# Minibinder design against a putative pre-16S rRNA nuclease

Target, a bacterial putative pre-16S rRNA nuclease or one domain of it: MRALGIDFGLRRVGLALSDPEMIIASPLKTIEWDDYDSLVREISELIIEKEVGTVVIGKPLHLSGQISEMAEKAQQLGASLLQMNSHVKIIEMDERLSSKEAERALQTAGVKTGHNKAAVDTIAASLILQTYLD

Starting binder, 67 residues: DERRKKLEDLFISVLRELREKGFSTKDRTTRRFYLAFVIALYAVGEDEESRERAIDYLRSEFEELKQ

Structure prediction before any mutation:
């Protein structure tokens, strides 16, 4: 079974997917959303389609380590996905700067992207997932 | 596409070898190499200049990893 990485955001969700042997996390896609129930259903469909057994959700804590409002919403997403997909294991990762790190890496590489926000999101999701797989 | 699959297969081989030696993305150099790799995967669907820059960056980070 594969692992799915999630970088949760209020307008976009970055997704990454592992290989079946859970060696490497790779960018999957970015979902732009405005309806929470539809988002949960779309991710749940990917869980089935890609034979996902583990979902890793980034928990963007404050630099002090305090729980952020975004981290609470990420936890809510994990609970919703577990409810709809009772077979999956939900893992929460402490990821404070993954999006900033992804953005800096793109800038350092000099890679021009037509959808820079989408690139940052799915690369951040890849980093979150790969940290778990290591 | 075929380029993406080639990159994924290569990277799986490299990461498996690094894991056997006790390296992980907790190591800063390994983490930078990993990021260069995912940028290259993303860039496969972009324009030629972006792909070339991503591959050059990946090659550079791989050379640093070998040190």
């Amino acid at each position: 079974m594969r692992a799915l990485g999630i970088d949760f955001g209020l307008r976009r969700v970055g997704l990454a997917l592992s290989d079946p042997e859970m060696i490497i996390a790779s960018p999957l896609k970015t979902i732009e959303w405005d309806d929470y129930d539809s988002l949960v259903r779309e991710i749940s469909e990917l869980i089935i389609e890609k034979e996902v057994g583990t979902v890793v959700i980034g928990k963007p804590l404050h630099l002090s380590g305090q729980i952020s409002e975004m981290a609470e919403k990420a936890q809510q997403l994990g609970a919703s996905l577990l409810q709809m997909n009772s077979h999956v294991k939900i893992i929460e990762m402490d990821e404070r700067l993954s999006s900033k790190e992804a953005e800096r890496a793109l800038q350092t590489a000099g890679v021009k992207t037509g959808h820079n926000k989408a690139a940052v999101d799915t690369i951040a999701a890849s980093l979150i997932l790969q940290t778990y797989l290591d | 596409d075929e380029r993406r699959k080639k990159l994924e297969d290569l990277f799986i081989s490299v990461l498996r070898e690094l894991r056997e030696k006790g390296f992980s993305t907790k190591d800063r150099t390994t983490r930078r190499f990993y990021l260069a790799f995912v940028i290259a995967l993303y860039a496969v669907g972009e324009d030629e200049e972006s792909r070339e820059r991503a591959i050059d960056y990946l090659r550079s980070e791989f050379e640093e990893l070998k040190q």

Binder helix 1 lies over target I23 and I24, and the following loop reaches target D134. Binder helix 2 runs between the target's I24–P27 strand and the helical surface bearing A105, L106, I123 and L127. Binder helix 3 meets the target around T108–K112.

Every structure here is computed, and every statement about binding comes from a prediction for the interface, not a measurement. Each design is compared with the parent sequence, meaning the best one so far. Mutations are always in the binder.

## 1. I39→W

I39, on binder helix 2, packs against target A105, L106, A109 and V111. With I39→W, predicted binding is weaker. The tryptophan keeps L106 and V111 and reaches I123, but loses both alanines. Its broad, rigid ring probably fits this hydrophobic patch less closely than isoleucine does.

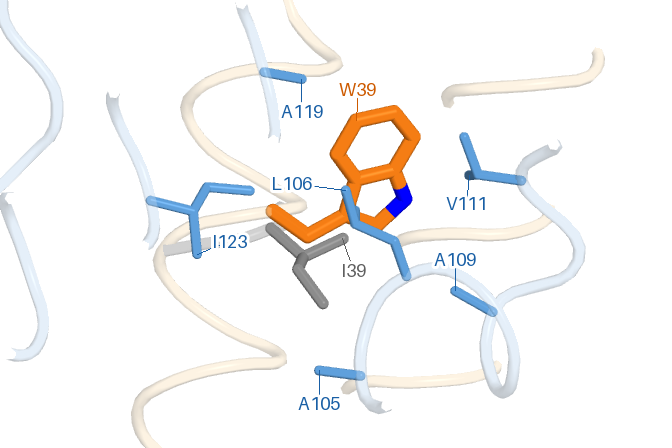
I39→W beside target A105, L106, A109 and V111, with the old side chain gray, the new one orange and target residues blue. Dashes in these pictures mark polar contacts in a single prediction; the text goes by what most predictions agree on, which may be fewer bonds.

## 2. R31→M and V38→I

Both positions are on helix 2. R31 forms a salt bridge with target E101 and leans on L127, while V38 contacts target P27, I123 and S126. The pair is predicted to weaken binding. M31 has no charge to offer E101 and only grazes the surface, and I38 trades target S126 for S26. Binder I12, L35 and L41 also lose some packing. Either the missing salt bridge or the extra bulk could be responsible.

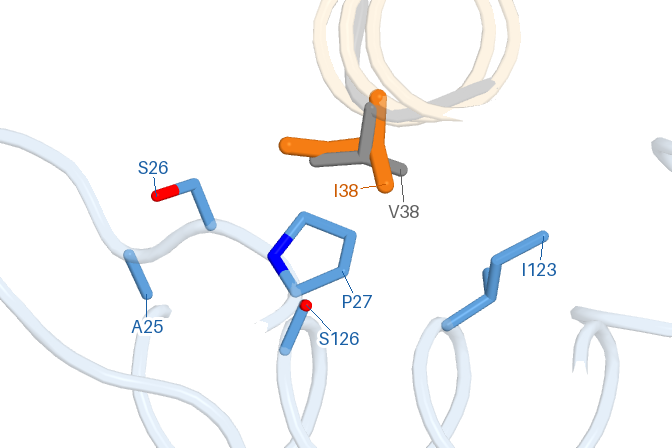
V38→I with target S26, P27, I123 and S126.

## 3. Y34→F

Y34, on helix 2, hydrogen-bonds to the backbone of target A25 and S126 and packs against S126, L127 and Q130. Removing its hydroxyl leaves predicted binding about the same, and the parent sequence stays. F34 loses the hydrogen bonds but retains the packing and adds target A25, although binder F37 slips off target I24. The ring seems to matter more than the hydroxyl.

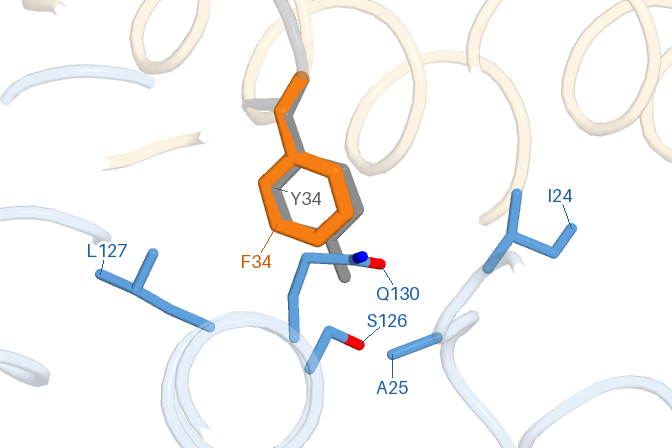
Y34→F among target A25, S126, L127 and Q130.

## 4. Y42→I

Y42, near the end of helix 2, rests on target A119 and T122. The isoleucine design scores above the parent sequence and replaces it. I42 keeps A119 and exchanges T122 for P27 and I123, while binder E46 comes against target T113. A compact aliphatic side chain likely nestles between these nonpolar residues better than a long ring with a polar tip.

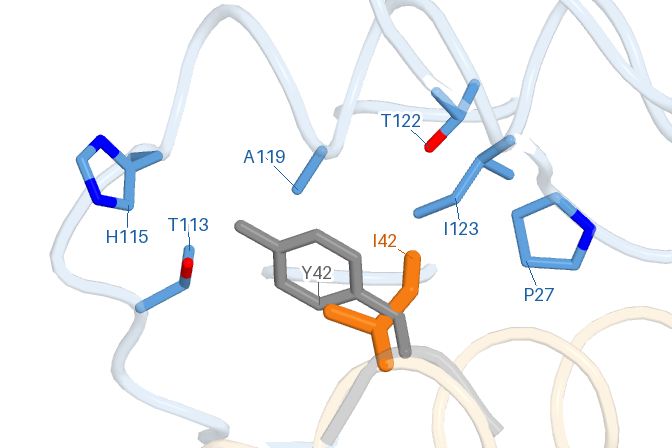
Y42→I near target P27, A119, T122 and I123.

## 5. V38→L and I39→W

On helix 2, V38 touches target P27, I123 and S126, and I39 touches target A105, L106, A109 and V111. With both enlarged, predicted binding is much weaker. L38 keeps valine's partners, but W39 loses A105, and contacts shift as far away as binder T25. Crowding may displace the helix. Tryptophan was already unfavorable in design 1, but the leucine's share is not isolated.

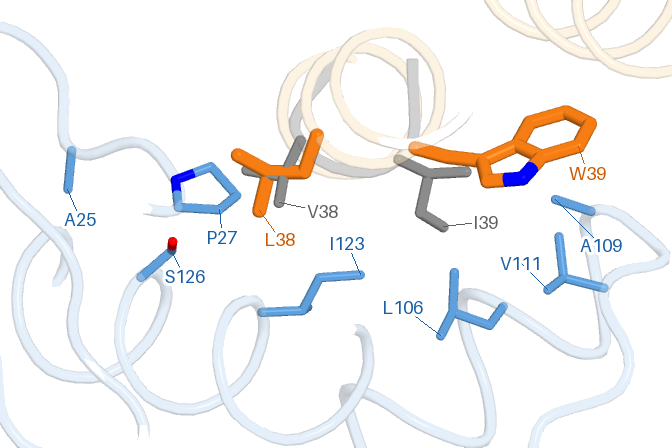
V38→L and I39→W with target P27, L106, A109, V111, I123 and S126.

## 6. V38→N

Here V38 alone changes, in its niche between target P27, I123 and S126. Asparagine is predicted to weaken binding. N38 still contacts P27 and I123 and gains a hydrogen bond to S126, but binder L41 comes away from target S26 and P27. The new bond probably does not repay the cost of burying an amide among nonpolar side chains.

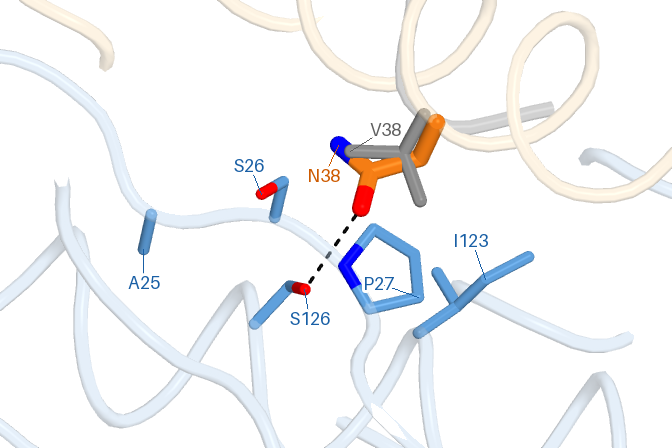
V38→N between target P27, I123 and S126.

## 7. R53→D

In the parent sequence, R53 on helix 3 lies against target G110 and hydrogen-bonds to its backbone. The aspartate design scores below it. D53 makes only glancing contact with target A109, G110 and V111. A short, negatively charged side chain is probably a poor match for this nonpolar stretch and its backbone carbonyls.

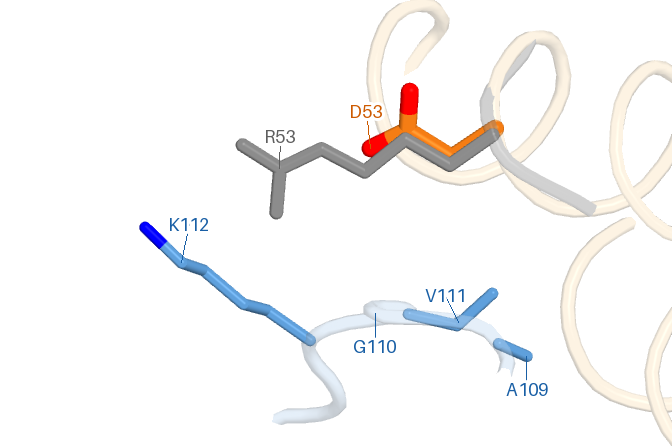
R53→D beside target A109, G110 and V111.

## 8. F11→V

F11, on helix 1, packs against target I24. Valine makes little difference to predicted binding, so the mutation is not kept. V11 still reaches I24, which suggests that a small hydrophobic group is enough here.

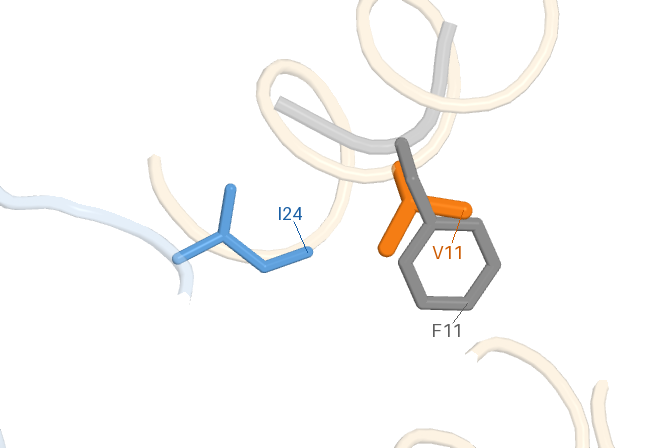
F11→V next to target I24.

## 9. I39→T

This mutation places a smaller, polar residue where I39 covers target A105, L106, A109 and V111. Predicted binding is weaker. T39 only brushes the patch, and binder L35 and V38 lose contacts too. Since tryptophan also fares worse, the site appears to need a medium-sized hydrophobic side chain.

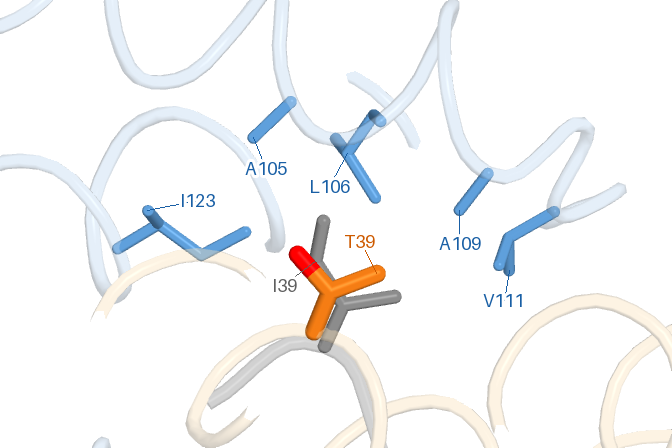
I39→T facing target A105, L106, A109 and V111.

## 10. L41→G

L41, on helix 2, lies across target S26 and P27. The change to glycine is predicted to weaken binding. G41 has no lasting contact with the target, and binder R4 loses its hydrogen bond to the backbone of target P27. The lost packing is a likely cause, and glycine may also loosen the helix.

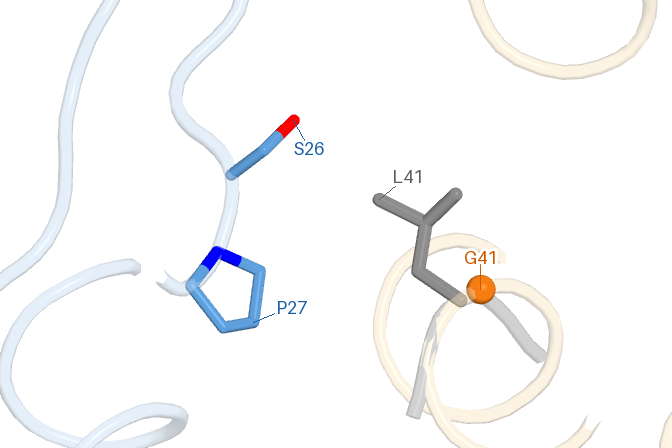
L41→G opposite target S26 and P27.

## 11. R16→Q

R16, on helix 1, forms a salt bridge with target E21. The glutamine design scores about level with the parent sequence, which is retained. Q16 packs on target I23 instead, and binder R19 loses its bond to the backbone of target L133. The salt bridge may contribute little, or the new packing may offset its loss.

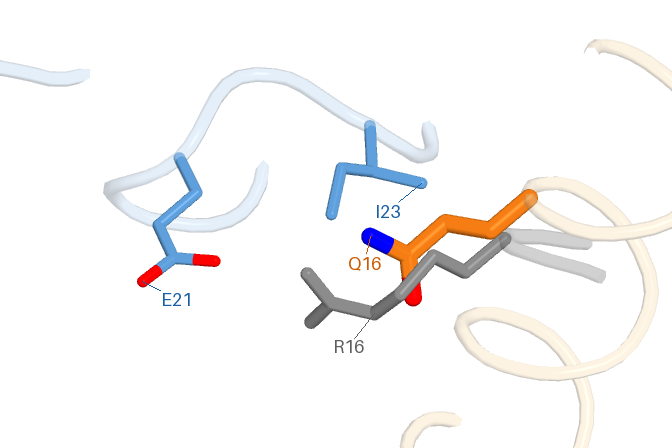
R16→Q near target E21 and I23.

## 12. T25→A

T25, in the loop after helix 1, packs against target D134 and hydrogen-bonds to it through both backbone and side chain. Predicted binding is weaker with alanine. Only the backbone bond survives, so threonine's hydroxyl and packing probably help secure the loop to the aspartate.

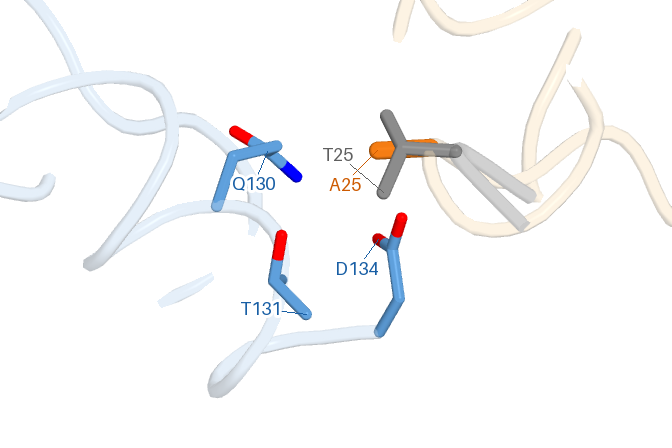
T25→A with target Q130, T131 and D134.

## 13. F37→Y and S50→Q

F37, on helix 2, contacts target I24, and S50, on helix 3, hydrogen-bonds to the backbone of target K112. Together the mutations are predicted to strengthen binding, and both join I42 in the parent sequence. Y37 keeps I24 and adds a hydrogen bond to target S26. Q50 keeps the backbone bond and also packs along K112, while binder Y34 gains target I24 and A25. Each mutation adds a contact without giving one up, but neither is tested alone.

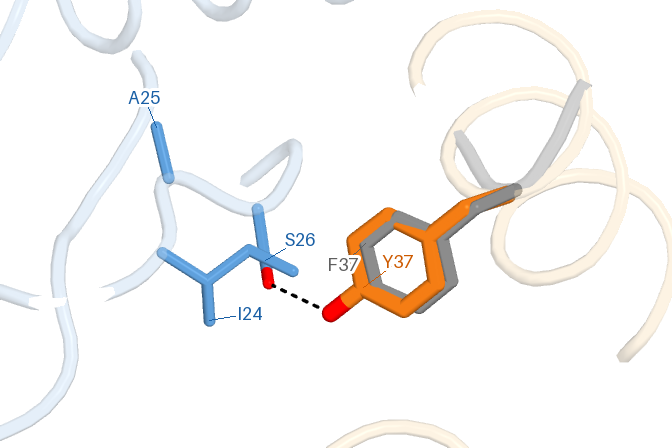
F37→Y beside target I24, A25 and S26.

## 14. L35→M and R53→V

L35, on helix 2, packs against target E101, A105 and L127, and R53, on helix 3, bonds to the backbone of target G110. Predicted binding is essentially unchanged, and neither mutation is carried forward. M35 keeps leucine's partners, while V53 replaces the hydrogen bond with packing on target G110 and V111. Unless the effects cancel, position 53 seems to accept nonpolar contact in place of the bond, whereas aspartate offered little of either.

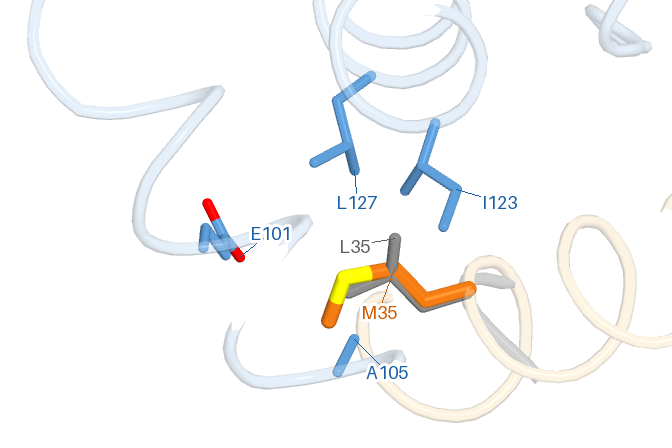
L35→M among target E101, A105 and L127.

## 15. L15→F

L15, on helix 1, sits against target I24. With phenylalanine, predicted binding is stronger, and this design becomes the parent sequence. F15 has the same partner, while binder I12 loses target I24 and binder R19 loses its salt bridge to target D134. The ring may cover I24 more fully, but the contacts do not explain the gain.

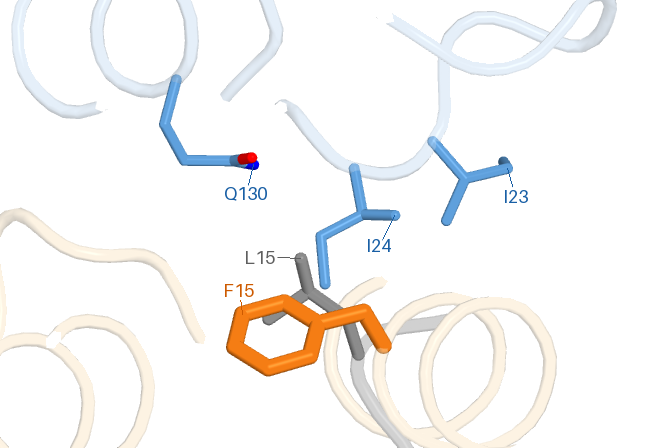
L15→F near target I23, I24 and Q130.

## 16. A43→G

A43, on helix 2, is only in light contact with target V111. The glycine design scores below the parent sequence and is dropped. G43 makes no consistent contact. So little packing is lost that glycine's weaker preference for helices may be the larger cause.

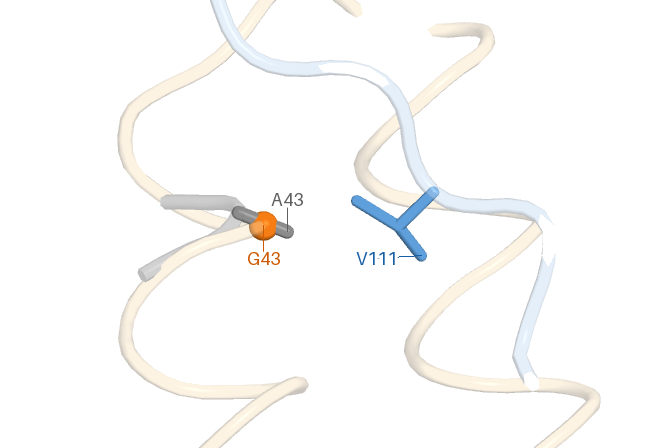
A43→G opposite target V111.

## What the predictions favor

The best sequence overall is design 15: DERRKKLEDLFISVFRELREKGFSTKDRTTRRFYLAYVIALIAVGEDEEQRERAIDYLRSEFEELKQ

It carries L15→F, F37→Y, Y42→I and S50→Q. Its predicted binding is much stronger than that of the starting binder, and its interface is modelled with confidence.

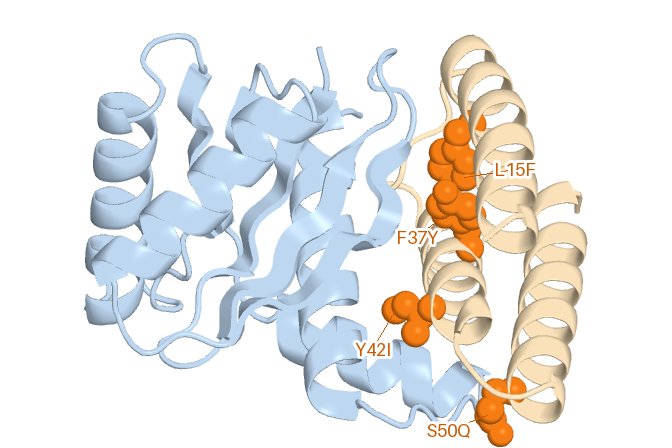
The final complex, with the target pale blue, the binder pale orange and side chains that differ from the start as orange spheres.

The predictions favor a closely fitted aliphatic face on binder helix 2: V38 and I42 against target P27 and I123, I39 on the target's A105–V111 patch, and L41 over target S26 and P27. Aromatic rings suit binder positions 15, 34 and 37, around target I24.

Polar contacts border this core. Binder T25 is favored at target D134. Y37 bonding to target S26 and Q50 lying along target K112 are favored as a pair. The salt bridge from binder R31 to target E101 may be worth keeping, though it is never tested alone. Binder F11, R16 and the Y34 hydroxyl appear replaceable, as do L35 and R53 when changed together to methionine and valine.

The predictions argue against polar residues at binder positions 38 and 39, tryptophan at 39, glycine at 41 or 43, and aspartate at 53. Both designs that enlarge V38 also score lower, though each carries another mutation.